Minibinder design review: a bacterial alkaline-shock protein

The target is a bacterial alkaline-shock protein, or possibly one domain of it.

Target sequence: MVAHSRPPGKTTVAPEVLVTIARLTTLGIPGVNRLATYPGEVNRLFDRGASEGVKINVEDDKVYIDIYVILNRDVNVREVARNIQAQVARAITEMVGMEVGRVNVHIEDIQY

Starting binder, 73 residues: DIMAAIFAALLLELSEEEATRLFLFRFEKGPEEILSLFRRFREKAESGEEDPEELYAEFMRELDELAEKARRQ

Predicted structure:
Amino acid sequence: MVAHSRPPGKTTVAPEVLVTIARLTTLGIPGVNRLATYPGEVNRLFDRGASEGVKINVEDDKVYIDIYVILNRDVNVREVARNIQAQVARAITEMVGMEVGRVNVHIEDIQY
Amino acid sequence: DIMAAIFAALLLELSEEEATRLFLFRFEKGPEEILSLFRRFREKAESGEEDPEELYAEFMRELDELAEKARRQ
């Protein structure tokens, strides 16, 4: 019988998988040049895969995602950011089945 | 559709352990069934013979069949 809530200590999603999905999705969005790296940060709950421009926290079965990107020149920044947010949330929902609490997109630079 | 392209890339990048944990989480099914599904679809992705859209649709259909089978048990 399937429980209404996830009991602790059973199967958990590897944080590397969440980072990989977010990374692949972001890099597939027109206008994105690359992910920005930032020093020394790791996902507090999963401690691996955090340094590739994606920060993920999972709390109460919701996924909170911060994505750090460098965009191509001459793009509509707002449109690209919204597309990243929508498609990353969609990918996590469809492929993982977790609820996404928030996707924040941080534009670190524009590639010249 | 971008989801199909992402799915194809994901099949190639995930380790078997990562894929098993992901799909067990998603479907609460035994590891052998999940691993068998992953291996079959990774081979299809590696061959490059199938349209990514068809591959994604087929995978999602088989996932639905596994989920339906699990509910009946």
């Amino acid at each position: 019988m399937v429980a209404h809530s996830r009991p602790p200590g059973k199967t958990t999603v590897a944080p590397e998988v969440l980072v990989t999905i977010a990374r692949l999705t972001t890099l597939g969005i027109p206008g994105v040049n690359r992910l920005a790296t930032y020093p020394g940060e790791v996902n507090r709950l999963f401690d691996r895969g955090a340094s590739e421009g994606v920060k993920i926290n999972v709390e109460d079965d919701k996924v909170y995602i911060d994505i750090y990107v460098i965009l191509n020149r001459d793009v509509n920044v707002r449109e690209v950011a919204r597309n990243i947010q929508a498609q990353v949330a969609r990918a996590i929902t469809e492929m993982v089945g977790m609820e996404v609490g928030r996707v924040n997109v941080h534009i670190e630079d524009i590639q010249y | 559709d971008i989801m199909a392209a992402i799915f194809a890339a994901l099949l190639l990048e995930l380790s078997e352990e990562e894929a098993t944990r992901l799909f067990l989480f998603r479907f609460e099914k035994g590891p052998e069934e999940i691993l068998s599904l992953f291996r079959r679809f990774r081979e299809k992705a590696e061959s490059g013979e199938e349209d990514p859209e068809e591959l994604y649709a087929e995978f999602m259909r088989e996932l639905d069949e596994l989920a339906e089978k699990a509910r009946r048990q």

The site spans two helical stretches of the target, around Glu16 to Gly28 and Gln87 to Val96, with adjoining loops. All structures here are computer models, and all binding outcomes are predictions drawn from them. Mutations are in the binder, and each variant is built on the reference, the best design so far. The starting binder, the first reference, cannot be placed reliably on the target.

Variant 1. L14F, E18Y and Y56W put large aromatics in a loop, helix 2 and helix 4, where the original contacts are unknown. Against the reference, the variant loses on predicted affinity and is dropped. Its placement is also uncertain, so contacts offer no explanation.

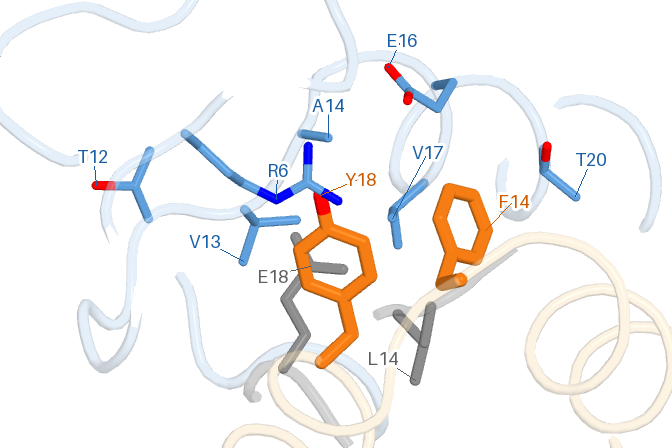
E18Y and L14F near target Ala14, Glu16 and Val17, with the old binder overlaid on the new pose; old side chains are gray, new ones orange and target residues blue. Each close-up shows one of several predicted models, with close polar atoms joined by dashes; the text follows the consensus of the predictions, so the two can differ.

Variant 2. M3Y and F7W enlarge two helix 1 residues and L14N makes the loop more polar, again with no known contacts. This variant, set against the reference, is a weaker binder in the prediction. It too lacks a dependable pose, leaving the cause open.

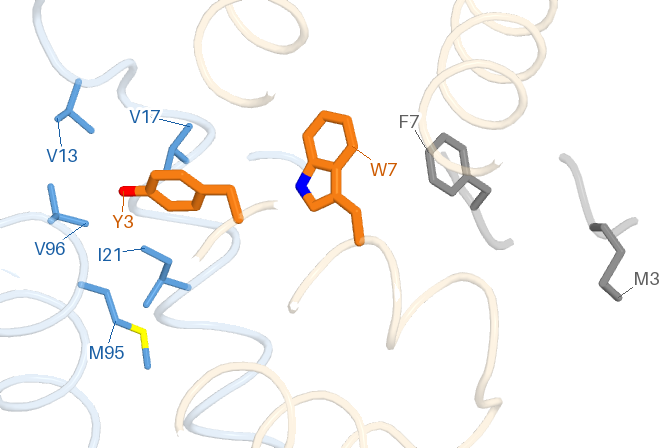
M3Y and F7W near target Val17, Ile21 and Met95, with the old binder overlaid on the new pose.

Variant 3. I6T and A9E replace two nonpolar helix 1 residues whose partners are unknown. With these engineered in, the target is expected to find the binder a tighter partner, and it becomes the reference. A defined pose emerges: Thr6 hydrogen-bonds to target Thr25 and rests against it and Met95, while Glu9 lies on target Leu24. The hydroxyl may help fix the helix's position, though neither mutation is tested alone.

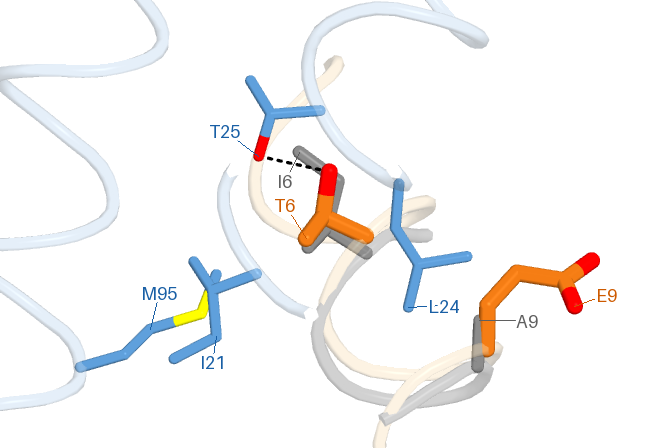
I6T and A9E with target Leu24, Thr25 and Met95.

Variant 4. M3V, E18Q, R21H and F25Y come together. In helix 1, Met3 touches target Gln87, Arg90, Ala91 and Met95. In helix 2, Glu18 sits on target Val17 near the like-charged Glu16, Arg21 meets target Ala14, and Phe25 contacts target Thr11, Val13 and Met98. The binder is predicted to bind far more tightly, and all four are kept. Val3 retains target Arg90 and Ala91, and Gln18 hydrogen-bonds to target Glu16. His21 bonds to the target backbone at Thr12 and Ala14, and Tyr25 at Glu94. Relieved repulsion and new hydrogen bonds probably share the credit.

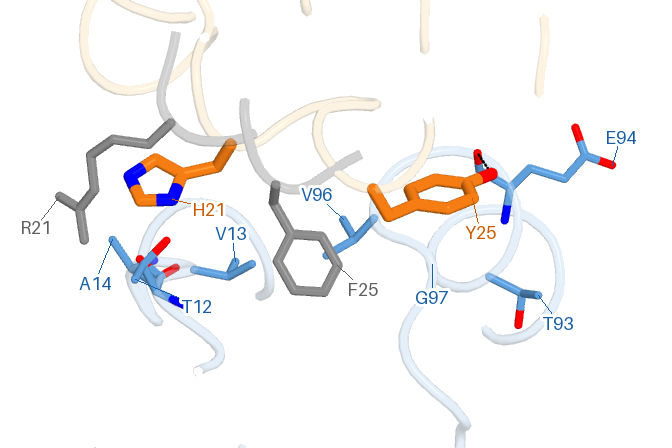
F25Y and R21H with target Thr12, Ala14 and Glu94, the old binder overlaid on the new pose.

Variant 5. Q18L removes the amide bonded to target Glu16, and L22F enlarges a helix 2 residue that grazes target Val17, Ile21, Met95 and Val96. With these, the binder may well bind much less avidly in the model, so the reference stands. Phe22 settles against target Val17, Met95 and Val96, but the pose moves, the Glu16 bond disappears, and binder Leu10 and Leu14 lose contacts. The ring may wedge the surfaces apart.

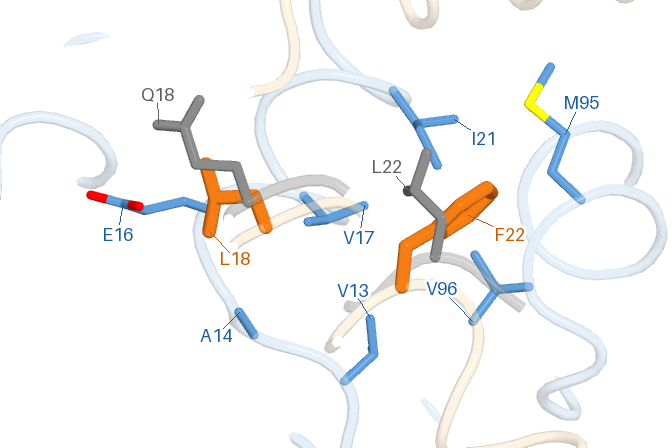
L22F and Q18L with target Glu16, Val17 and Met95, the old binder overlaid on the new pose.

Variant 6. The mutations are I2Y, L24W, Y25T and G30D. Ile2 nestles among target Thr25, Gly28, Ile29 and Gln87, and Tyr25 bonds to the target's Glu94 backbone; Leu24 only brushes target Arg6, and Gly30 has no steady partner. Against the reference, the variant loses heavily on computed affinity. The binder shifts, Tyr2 trades target Thr25 and Gly28 for Pro30, and Thr25 of the binder appears too short to reach target Glu94.

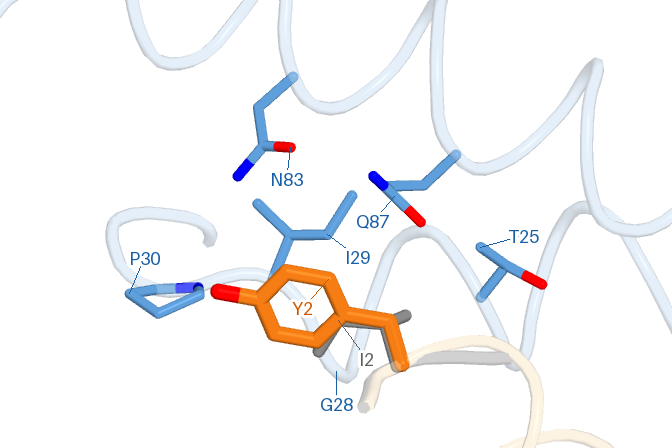
I2Y with target Thr25, Ile29, Pro30 and Gln87.

Variant 7. D1W, E9V and L14K replace the terminal salt bridge to target Arg90, a contact with target Leu24 and a loop contact with target Thr20. The variant is modelled as a much weaker binder than the reference. No reliable pose remains. Valine's poor helix propensity or a charge replacing Leu14 could contribute.

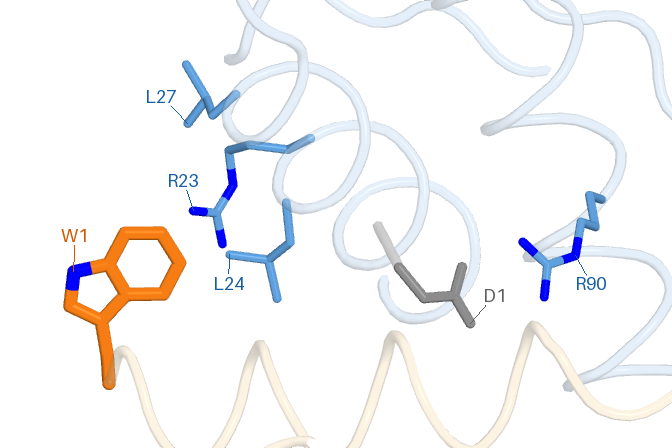
D1W with target Leu27 and Arg90, the variant overlaid on the earlier pose.

Variant 8. I2T, E13Y and H21I alter Ile2 by target Ile29, helix 1's salt bridge to target Arg23, and His21 with its backbone bonds. The target is predicted to find this a far looser partner. Placement becomes uncertain, plausibly because three separate anchors change at once.

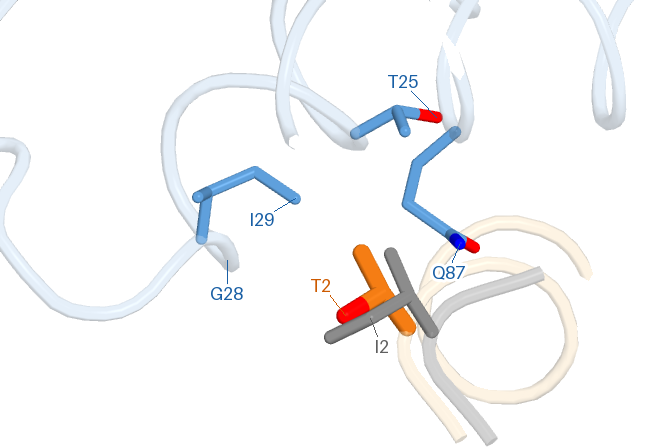
I2T with target Thr25, Gly28, Ile29 and Gln87.

Variant 9. E9D shortens the side chain on target Leu24, and P31I changes a helix 3 residue with no steady target contact. Predicted binding is much looser, with no dependable pose. Aspartate has less reach and suits helices less than glutamate, but losing the proline could also disturb the fold.

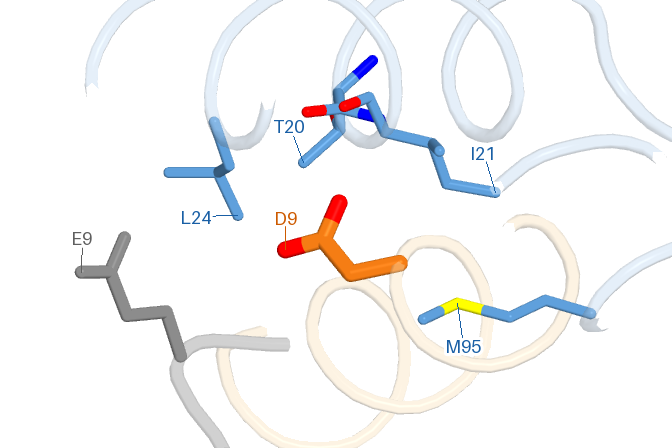
E9D with target Ile21 and Leu24, the variant overlaid on the earlier pose.

Variant 10. D1S removes the charge paired with target Arg90. H21N, L22A and F23L shrink helix 2 residues: His21 lies on target Val13, Ala14 and Val17, Leu22 makes glancing contacts, and Phe23 leans on target Met95. The binder is expected to bind far less avidly. Asn21 keeps the backbone bonds but packs only against target Val13, Leu23 hardly reaches target Met95, and Tyr25 loses its bond to target Glu94. Hydrogen bonds at position 21 seem insufficient without the surrounding packing.

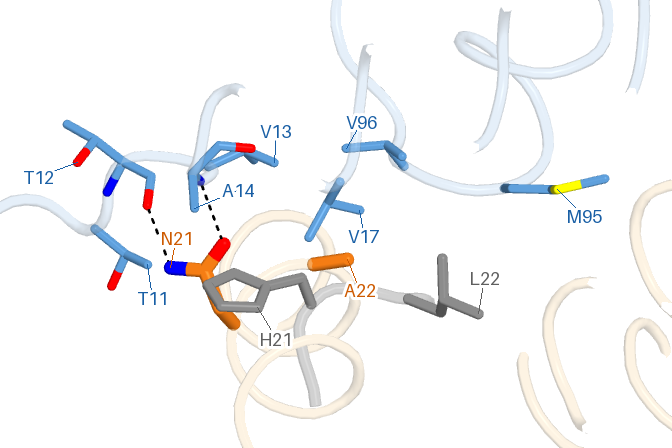
H21N and L22A with target Thr12, Val13, Ala14 and Val17.

Variant 11. D1S again removes the bridge to target Arg90, now alongside S36R and F38W, at helix 3 positions with no steady target contact. Against the reference, the variant wins on predicted affinity and replaces it. None of the new residues holds the target, so contacts do not explain the gain. The Arg90 bridge appears dispensable, which points to helix 2 for variant 10's loss.

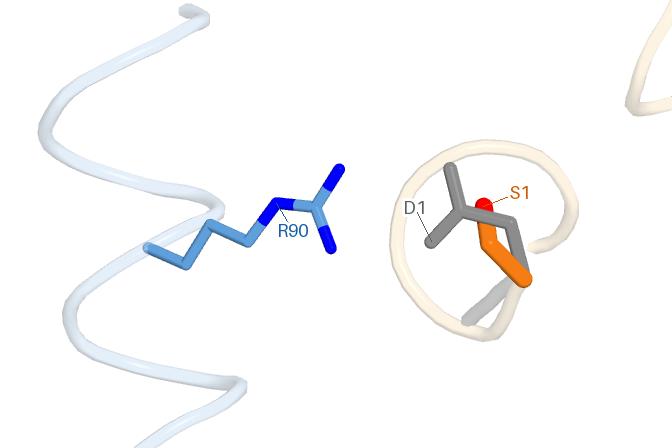
D1S with target Arg90.

Variant 12. E13M, F23H and Y25Q replace the salt bridge to target Arg23, a now light touch on target Met95, and the tyrosine bonded to target Glu94. Set against the new reference, this is computed to be a much weaker binder. The pose slides: Met13 meets target Thr20, and Gln25 bonds to the target backbone at Gly9 instead. A hydrogen bond elsewhere apparently cannot make up for the lost anchors.

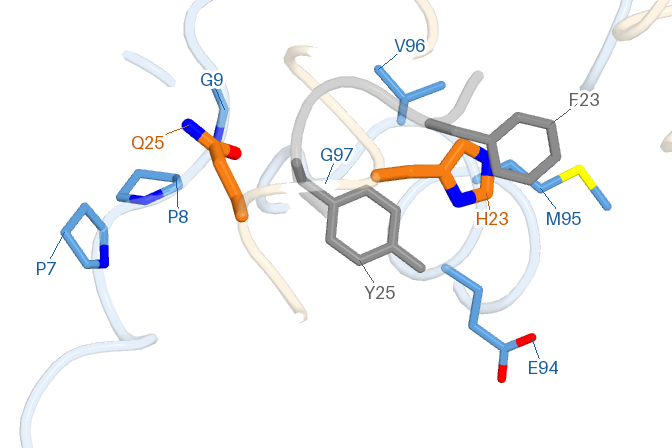
Y25Q and F23H with target Gly9, Glu94 and Met95.

Variant 13. E16D in helix 2 and F27S in the following loop change residues with no lasting target contact. The target is expected to find this binder a looser partner. Neither new residue engages it, yet His21 loses its bond to target Ala14 and its contact with Val17, while a few contacts form elsewhere. The effect is presumably indirect, through helix 2's position.

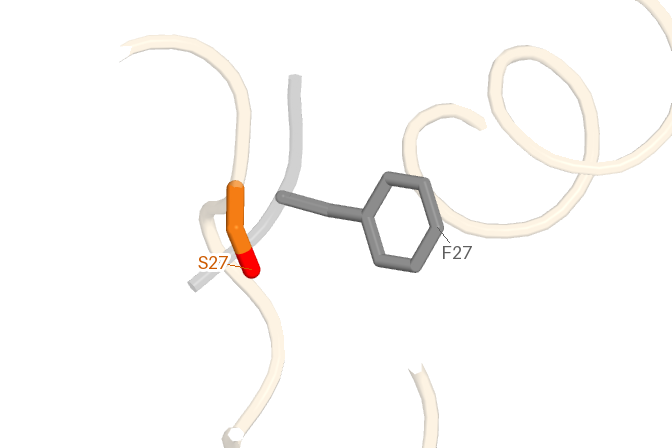
F27S, with no target residue close enough to draw.

Variant 14. The mutations are T6Y, L10W, E13D and Y56M. Thr6 hydrogen-bonds to target Thr25, Leu10 fits among target Ile21, Leu24 and Met95, Glu13 pairs with target Arg23, and Tyr56 in helix 4 bonds to target Glu94. Modelled binding is far looser, and no pose is trustworthy. Two large rings may overcrowd helix 1's contact face, though polar links are altered too.

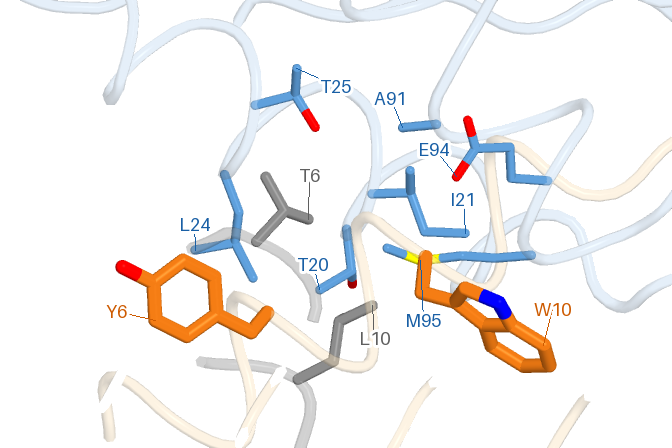
L10W and T6Y with target Ile21, Leu24, Thr25 and Met95, the variant overlaid on the earlier pose.

Variant 15. E13D shortens the partner of target Arg23, Y25G removes the ring on target Val96 and Gly97, and M60K changes a helix 4 residue with no steady contact. The binder may well bind less avidly, by prediction. Asp13 forms no salt bridge, Gly25 holds nothing, and Lys60 merely skims target Glu94. Reach seems to matter as well as charge.

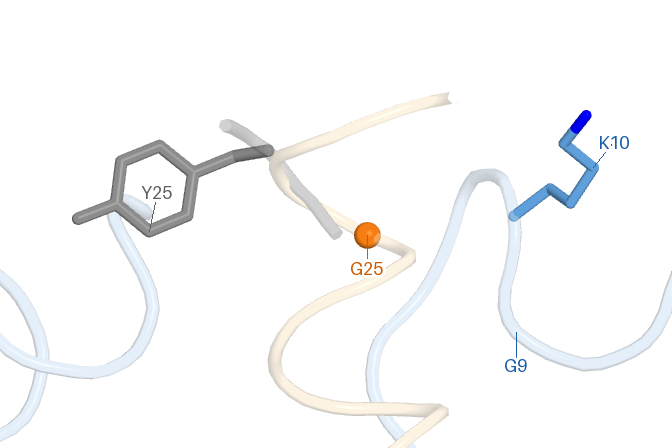
Y25G with target Gly9 and Lys10, the old binder overlaid on the new pose.

Variant 16. F23L changes the ring grazing target Met95, and L55A trims a helix 4 residue with no steady target contact. Against the reference, the variant loses badly on predicted affinity and has no reliable pose. Such sparse contacts cannot explain this; both residues may support the binder's fold.

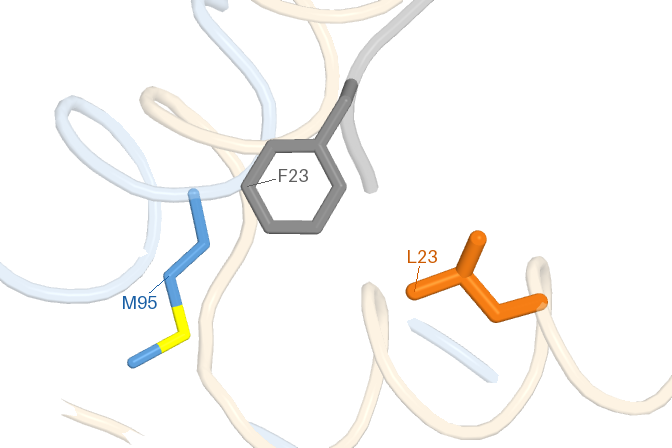
F23L with target Met95, the variant overlaid on the earlier pose.

The best design is variant 11, which carries D1S, M3V, I6T, A9E, E18Q, R21H, F25Y, S36R and F38W. It is predicted to bind far better than the start, with a confidently modelled interface.

Final binder: SIVAATFAELLLELSEEQATHLFLYRFEKGPEEILRLWRRFREKAESGEEDPEELYAEFMRELDELAEKARRQ

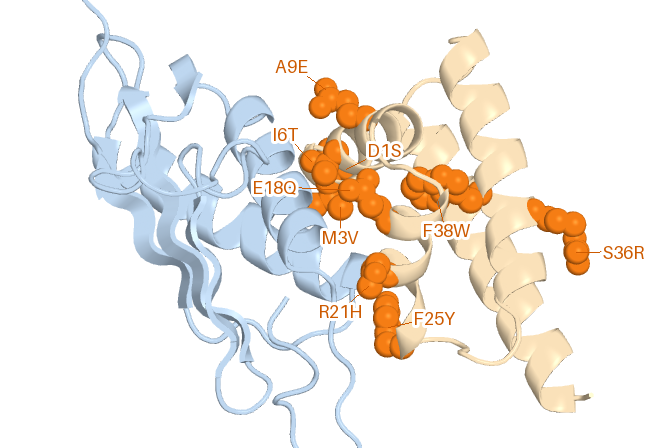
The final complex, with the target pale blue, the binder pale orange and side chains that differ from the start as orange spheres.

The predictions favor compact side chains along helix 1: Ile2 by target Ile29 and Gln87, Val3 on target Arg90 and Ala91, Thr6 bonded to target Thr25, and Leu10 among target Ile21, Leu24 and Met95. They favor full-length glutamates at 9 and 13, reaching target Leu24 and Arg23, followed by Leu14 on target Thr20. In helix 2, they prefer neutral Gln18 beside target Glu16 and Val17, and rings that both pack and hydrogen-bond: His21 at the target's Ala14 backbone and Tyr25 at its Glu94 backbone. Binder Tyr56 also bonds to target Glu94.

They disfavor bulky aromatics at binder positions 2, 6, 10 and 22, shortened acids at 9 and 13, and replacement of His21, Phe23 or Tyr25. Every variant changes several residues, so these single-position preferences remain inferences.